# Side-chain swaps in a nanobody against a bacterial TusA family sulfurtransferase

Target, a bacterial sulfurtransferase TusA family protein: MATAKPDWSCTHEFDGGEKECGELLLDLRLYFDPLEAGARVCVIANDPGAWIDLPAWCRVTGHRLLDKVHPFYLIEKKSI

Starting nanobody, numbered sequentially along the chain: QVQLQESGGGLVQAGGSLRLSCTYSGQTSSIEDMGWFRQAPGKERETVATIEMRGGRTQYADAVKGRFTISRDNAKDTVYLEMNSLKPEDTAVYYCASISSGTYQFYSGNWGQGTQVTVSS

A model of the two together, with the target as the first chain:
Amino acid sequence: MATAKPDWSCTHEFDGGEKECGELLLDLRLYFDPLEAGARVCVIANDPGAWIDLPAWCRVTGHRLLDKVHPFYLIEKKSI
Amino acid sequence: QVQLQESGGGLVQAGGSLRLSCTYSGQTSSIEDMGWFRQAPGKERETVATIEMRGGRTQYADAVKGRFTISRDNAKDTVYLEMNSLKPEDTAVYYCASISSGTYQFYSGNWGQGTQVTVSS
């Protein structure tokens, strides 16, 4: 895995640290709720389960997963 | 639903090679990515290698770069992990996992059962 953050154009950054996916997704929901449509968040998630759970979370919420290079995920807040 | 079956694990001397296989079945047209993960006793599961099924982009953990290769054979519905120059620290249970576009399953829904790799010094 790459150890450095990809060169993405992010408007926000969310450091999930070593959180396991249950806590991670709760915190992500709270973080994303007030964001404007189109906000691009660089999410850091070191839990290997995030490789499965973040793509699934994006499908459930409607947010767009633009790219992933574990532990980094580029997620765009859904539009209405 | 996608089913995953790992095989190819075993005991090998340091410096040796193994090839792991992950055969996938079920609703396989929805699979977007496949990956190999491993868990050594007393440690958390860690990412080893991933492959995008469209386009074939691969990613590797730093610890395995230059030694391991992930690949796929669509004719056999199989993803491989070719492991060369094996070290005792590669000893772990190796798991295959998948991401599917049409599923809302979280975390535990897309893992295989695992195959043991043991590297002796």
């Amino acid at each position: 895995m790459a150890t450095a953050k990809p060169d993405w154009s992010c408007t926000h950054e969310f450091d999930g640290g070593e959180k396991e996916c249950g806590e991670l997704l709760l915190d992500l929901r709270l973080y994303f709720d007030p964001l404007e449509a189109g906000a691009r968040v660089c999410v850091i998630a070191n839990d290997p389960g995030a490789w499965i759970d973040l793509p699934a979370w994006c499908r459930v919420t409607g947010h767009r997963l633009l790219d992933k290079v574990h532990p980094f995920y580029l997620i765009e807040k859904k539009s209405i | 639903q996608v089913q995953l079956q790992e095989s190819g694990g075993g005991l090998v001397q340091a410096g040796g090679s193994l090839r792991l296989s992950c055969t996938y079945s079920g609703q396989t047209s929805s699979i977007e990515d496949m990956g190999w993960f491993r868990q050594a006793p007393g440690k958390e599961r860690e990412t080893v290698a991933t492959i995008e099924m469209r386009g074939g982009r691969t990613q590797y953990a730093d610890a395995v770069k230059g030694r391991f290769t992930i690949s796929r054979d669509n004719a056999k519905d199989t993803v491989y992990l070719e492991m060369n120059s094996l070290k005792p620290e590669d000893t772990a249970v190796y798991y295959c996992a998948s991401i599917s576009s049409g599923t809302y399953q979280f975390y535990s829904g897309n893992w295989g059962q695992g195959t043991q790799v043991t590297v002796s010094s």

All structures and binding changes here come from computational prediction, not measurement.

## I99T + Y107S

In the binder's CDR3, I99 rests against target W51, P55 and K68, while Y107 lies on target G49 and makes a backbone hydrogen bond with D53. The predicted call for I99T + Y107S is far worse. The variant has no reliable placement on the target. Both side chains shrink, so lost packing is a plausible cause.

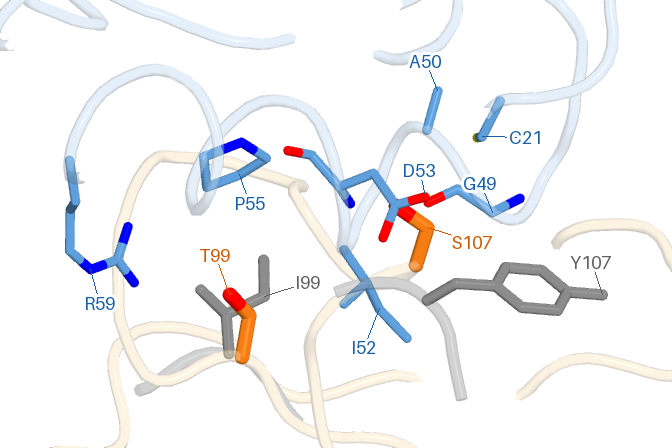
I99T + Y107S laid onto the earlier design's pose near target G49, D53 and P55, with old side chains gray, new ones orange and target residues blue. These views use one predicted model apiece and draw its polar contacts as dashes; the description keeps to bonds found in a majority of the models.

## D33S + Y107P

D33 in CDR1 contacts target W51 and forms a salt bridge with K68; Y107 meets target G49 and D53. Following D33S + Y107P, the binder is predicted to bind more weakly. Its position becomes uncertain. Serine cannot keep the salt bridge and proline restricts the backbone, so either could be responsible.

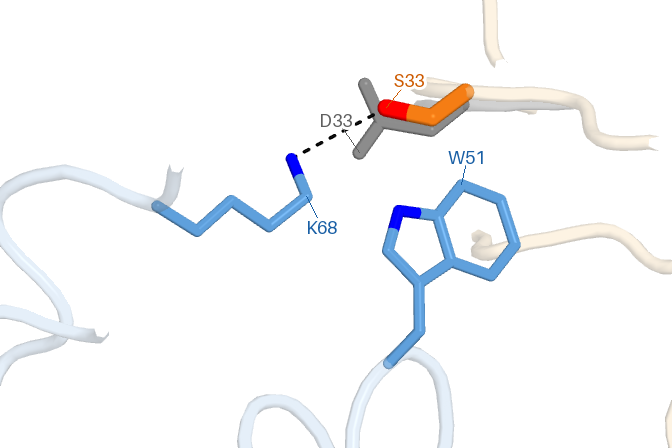
D33S beside target W51 and K68.

## S100N

S100 in CDR3 makes a backbone hydrogen bond with target R59. Modelled binding of the S100N variant is far weaker than that of the working design, still the starting sequence. No dependable complex emerges. A backbone bond need not depend on the side chain, so the loop may instead require serine's small size.

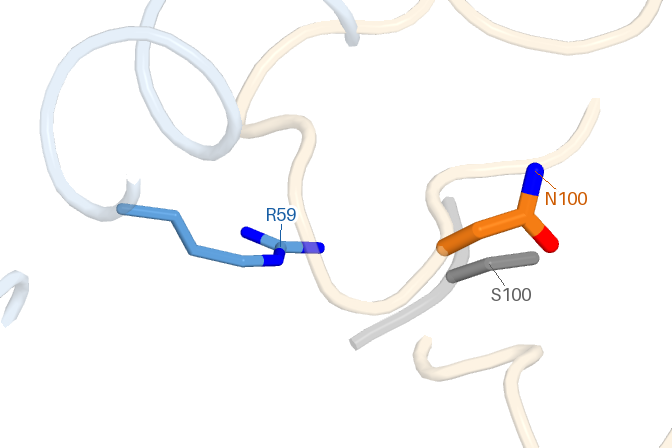
S100N laid onto the earlier design's pose, with target R59.

## Y104K + Y107R

Y104 in CDR3 leans on target R59 and V60, and Y107 on target G49. For Y104K + Y107R, the computed call is worse. The binding geometry is unresolved. Both swaps trade a ring for a positive charge, and K104 may be repelled by the target's R59.

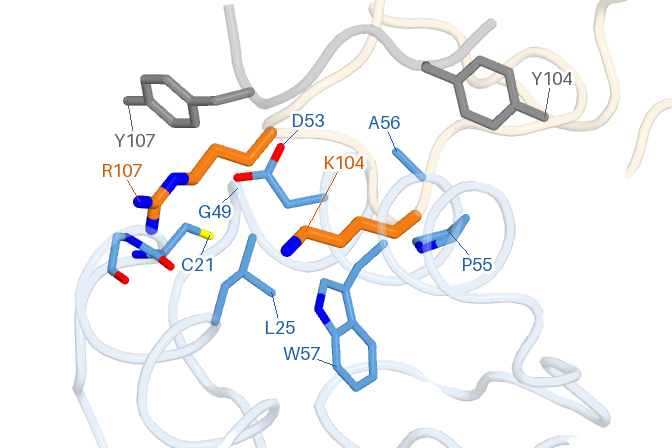
Y104K + Y107R laid onto the earlier design's pose, near target G49, D53 and A56.

## M34I + F106W

M34 in CDR1 only grazes target W51, whereas F106 in CDR3 nestles among target L25, D53, A56, W57 and V60. With M34I + F106W, predicted binding is much weaker. The binder finds no clear position. Tryptophan may be too large for this largely hydrophobic site, though M34I could also disturb the nanobody's core.

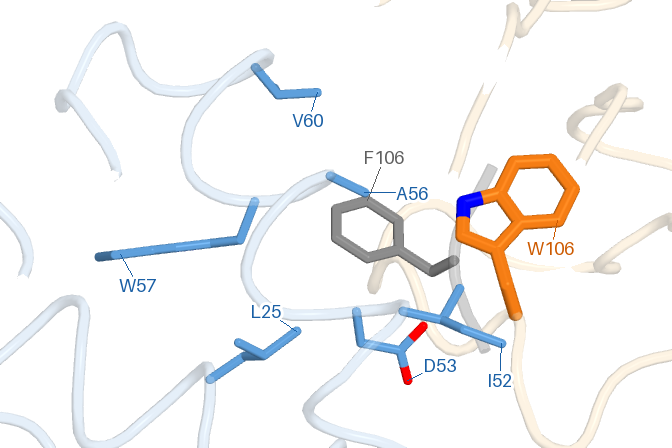
F106W among target L25, D53, A56, W57 and V60.

## I99H + S101P

I99 sits against target W51, P55 and K68, and nearby S101 brushes target R59. The I99H + S101P variant is expected to bind far more weakly than the working design. Its placement is unreliable. A rigid histidine ring may fit poorly, or proline may distort CDR3.

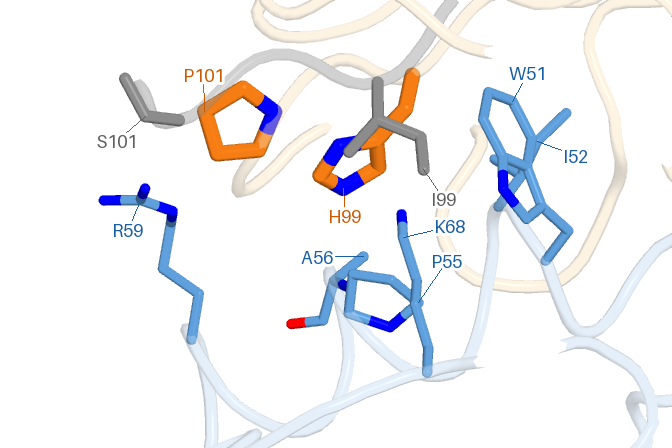
I99H + S101P near target W51, P55, R59 and K68.

## I99E + Y107N

I99 offers only nonpolar contact to target W51, P55 and K68, while Y107 covers target G49 and bonds through the backbone to D53. The predicted call for I99E + Y107N is better, and this becomes the working design.

E99 keeps the packing on W51 and P55 and adds salt bridges to target R59 and K68. N107 gives up the G49 contact but retains the backbone bond. Glutamate seems well suited to a nonpolar patch flanked by positive charges, although the swaps are not tested separately.

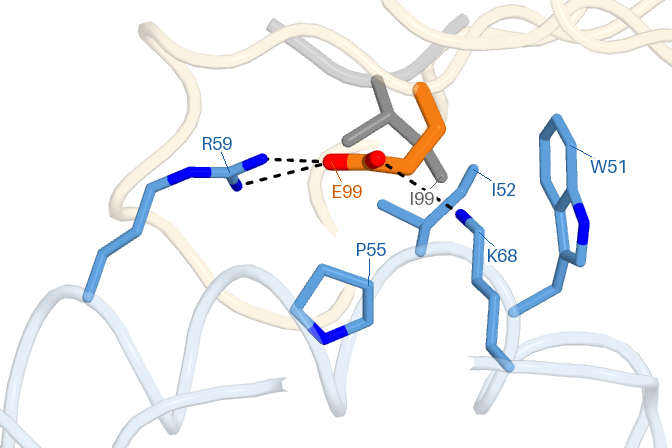
I99E with target W51, P55, R59 and K68.

## D33I + S100Y

D33 pairs with target K68 beside W51, and S100 has its backbone bond to target R59. After D33I + S100Y, modelled binding is far weaker. No trustworthy pose remains. Isoleucine removes a complementary charge, and tyrosine adds bulk where even asparagine is poorly tolerated; both may contribute.

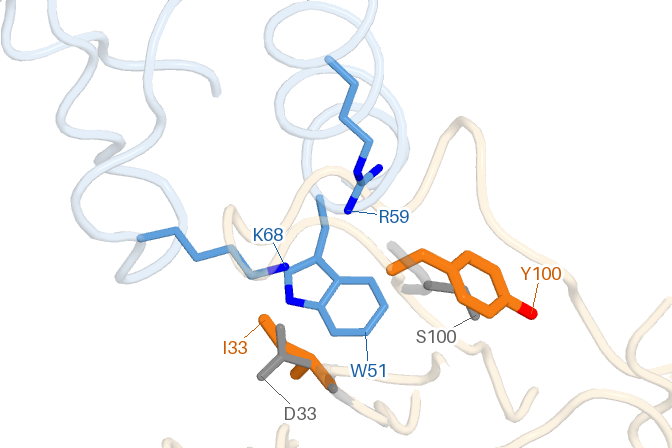
D33I + S100Y laid onto the earlier design's pose, with target W51, R59 and K68.

## T50F

T50 in CDR2 touches target M1 and W51 in the working design. The T50F variant is predicted to bind more strongly and is carried forward. F50 packs against target W51 and H70, and binder T47 gains contact with target P48 and H70. The phenyl ring probably fills space between the target's aromatic side chains that threonine leaves open.

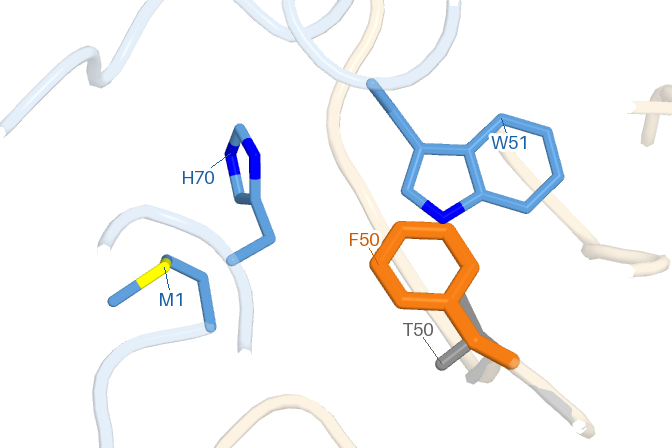
T50F with target M1, W51 and H70.

## R57N + Q105F

R57 in CDR2 forms a salt bridge with target D67 and a hydrogen bond to the K68 backbone, while Q105 in CDR3 hardly reaches target D53. The computed call for R57N + Q105F is far worse. The complex is poorly defined. Asparagine lacks arginine's charge and reach, the likelier explanation, but Q105F cannot be excluded.

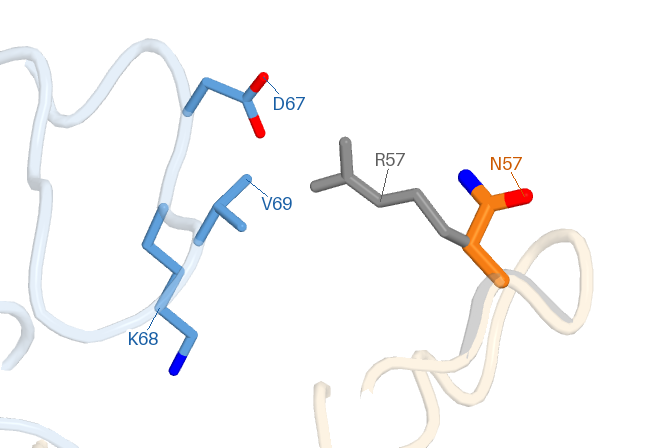
R57N laid onto the earlier design's pose, with target D67, K68 and V69.

## G35N

G35 in CDR1 has only marginal contact with target W51. Following G35N, the binder is expected to bind much more weakly. It no longer settles into a reliable pose. Glycine probably matters by leaving room for the target's tryptophan, room that asparagine would occupy.

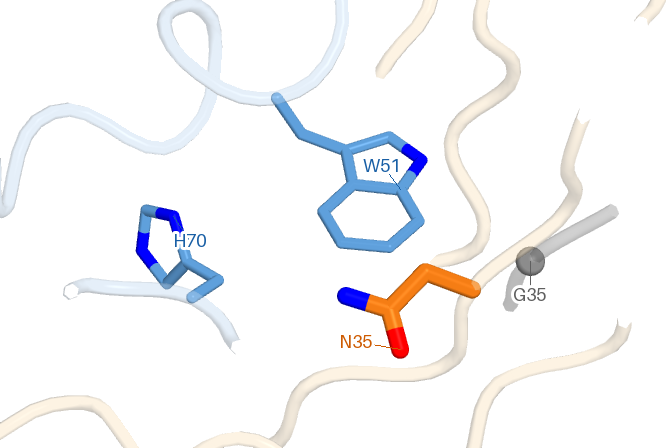
G35N near target W51 and H70.

## S101G + S108A

These CDR3 serines make only glancing contact, S101 with target R59 and S108 with target I52. Predicted binding of the S101G + S108A variant is weaker than that of the working design.

G101 still grazes R59, and A108 has no consistent contact. Binder Y104 gains packing on target A56, but F106 loses A56 and W57, and T103 loses a backbone bond to R59. These indirect changes suggest that one or both serines help shape the loop.

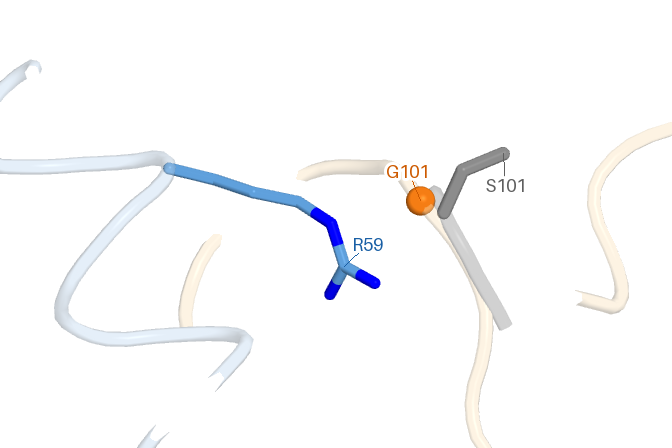
S101G beside target R59.

## S98D + F106Y

S98 in CDR3 skims target W51 and I52, while F106 lies against target L25, D53, A56 and W57. The predicted call for S98D + F106Y is better, and both swaps join the working design.

D98 only brushes W51, and Y106 keeps the packing partners of phenylalanine. The gain appears at binder S108, which now hydrogen bonds to target D53 through both backbone and side chain. The loop may seat more favorably, but neither swap can be credited alone.

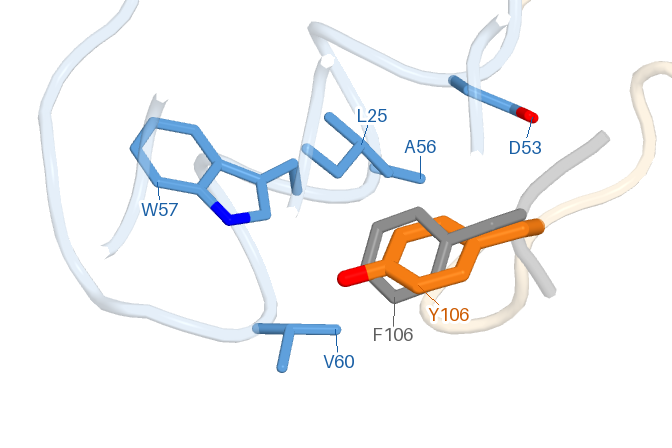
F106Y among target L25, D53, A56, W57 and V60.

## R57E + E99D

R57 pairs with target D67 and bonds to the K68 backbone; E99 bridges target R59 and K68 while lying on W51 and P55. With R57E + E99D, computed binding is far weaker. The binder's placement becomes uncertain. E57 would face the like charge of D67, and the shorter D99 may not reach both basic partners.

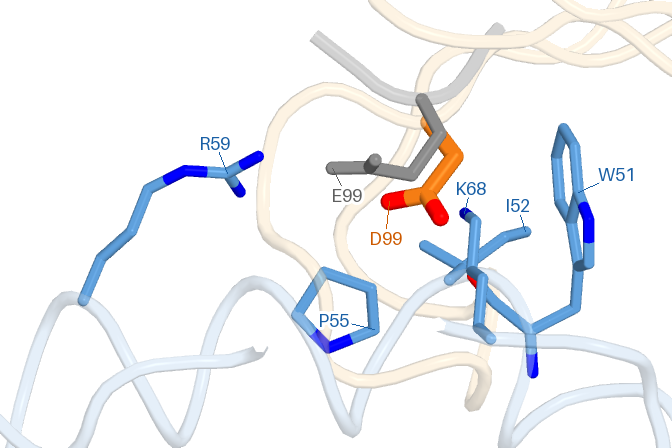
E99D laid onto the earlier design's pose, with target W51, P55, R59 and K68.

## S101Y

In the working design, S101 now makes a backbone hydrogen bond with target R59. The S101Y variant is predicted to bind more weakly. Y101 loses that bond and only skims R59. Together with the proline and glycine variants, this suggests that the local backbone shape suits serine.

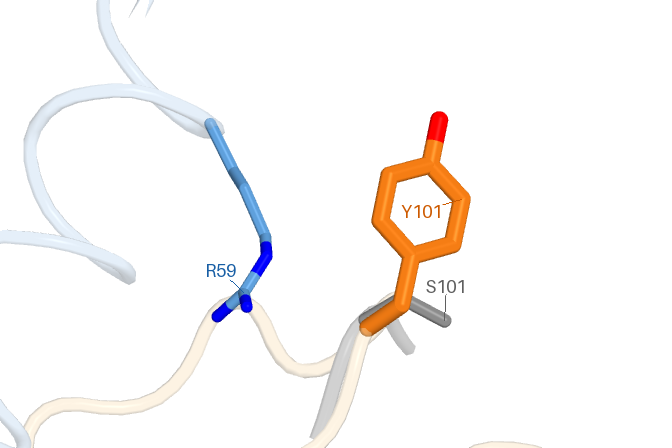
S101Y beside target R59.

## E52Y + S108W

E52 in CDR2 sits close to the like-charged target D67, while S108 rests on target G49 and hydrogen bonds to D53. The modelled call for E52Y + S108W is far worse.

Y52 packs on target K68 and bonds to its backbone, but W108 loses the D53 bonds and only grazes I52 and D53. Binder F37 also loses its packing on target W51, and Y106 its packing on D53. Tryptophan probably pushes the loop away, masking any benefit of E52Y.

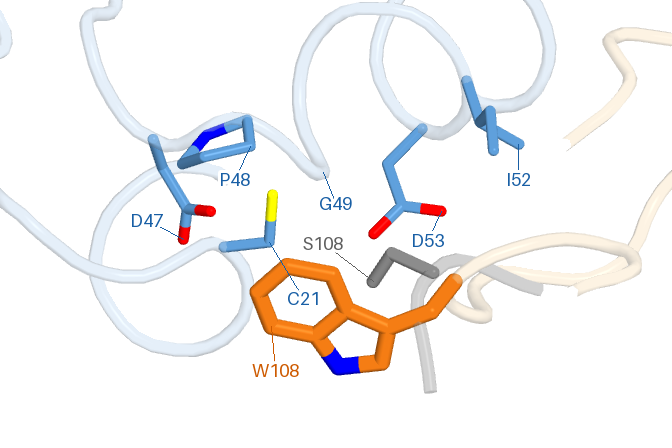
S108W near target G49, I52 and D53.

## D98E + S100R

D98 lightly touches target W51, and S100 bonds through the backbone to target R59. Following D98E + S100R, predicted binding is much weaker. Both positions keep their contacts, yet binder S101 loses its bond to R59 and S108 its bonds to target D53. Longer side chains likely shift CDR3, consistent with the other enlargements at position 100.

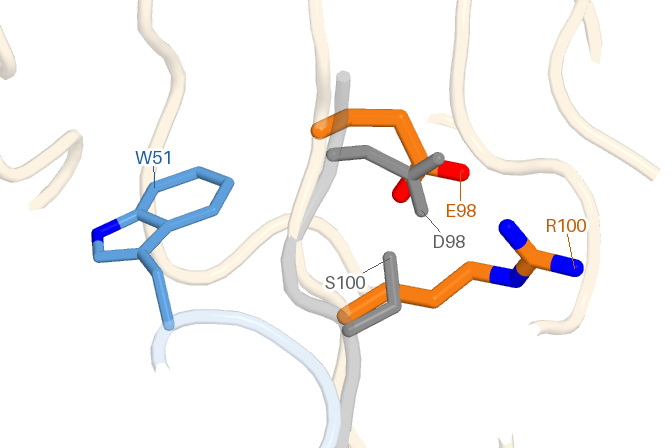
D98E + S100R, with target W51.

## What the predictions favor on this target

The best design carries T50F, S98D, I99E, F106Y and Y107N. It is predicted to bind far better than the start, with a confidently modelled interface.

Final sequence: QVQLQESGGGLVQAGGSLRLSCTYSGQTSSIEDMGWFRQAPGKERETVAFIEMRGGRTQYADAVKGRFTISRDNAKDTVYLEMNSLKPEDTAVYYCADESSGTYQYNSGNWGQGTQVTVSS

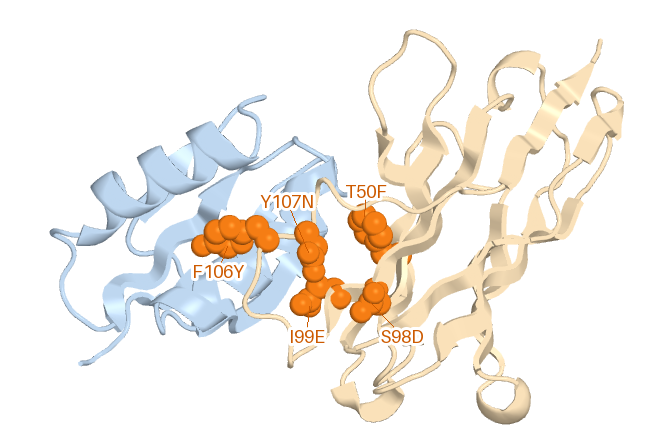
The whole final complex, with the target pale blue, the binder pale orange and side chains that differ from the start as orange spheres.

The predictions favor surrounding target W51 with binder F37, F50, D33 and E99, while leaving position 35 as glycine. They also favor matched charges: glutamate at 99 between target R59 and K68, aspartate at 33 for K68, and arginine at 57 for target D67. The target's helical face takes aromatic rings, with Y104 on R59 and V60, and Y106 on L25, D53, A56 and W57.

Serines at binder 100, 101 and 108 appear to keep CDR3 placed for hydrogen bonds to target R59 and D53, and position 107 can keep its backbone bond without a ring. The clearest things to avoid are a side chain at 35 and added bulk at 100 or 101. Paired swaps argue, less directly, against tryptophan at 106 or 108, proline in CDR3, and losing the charges at 33 and 57.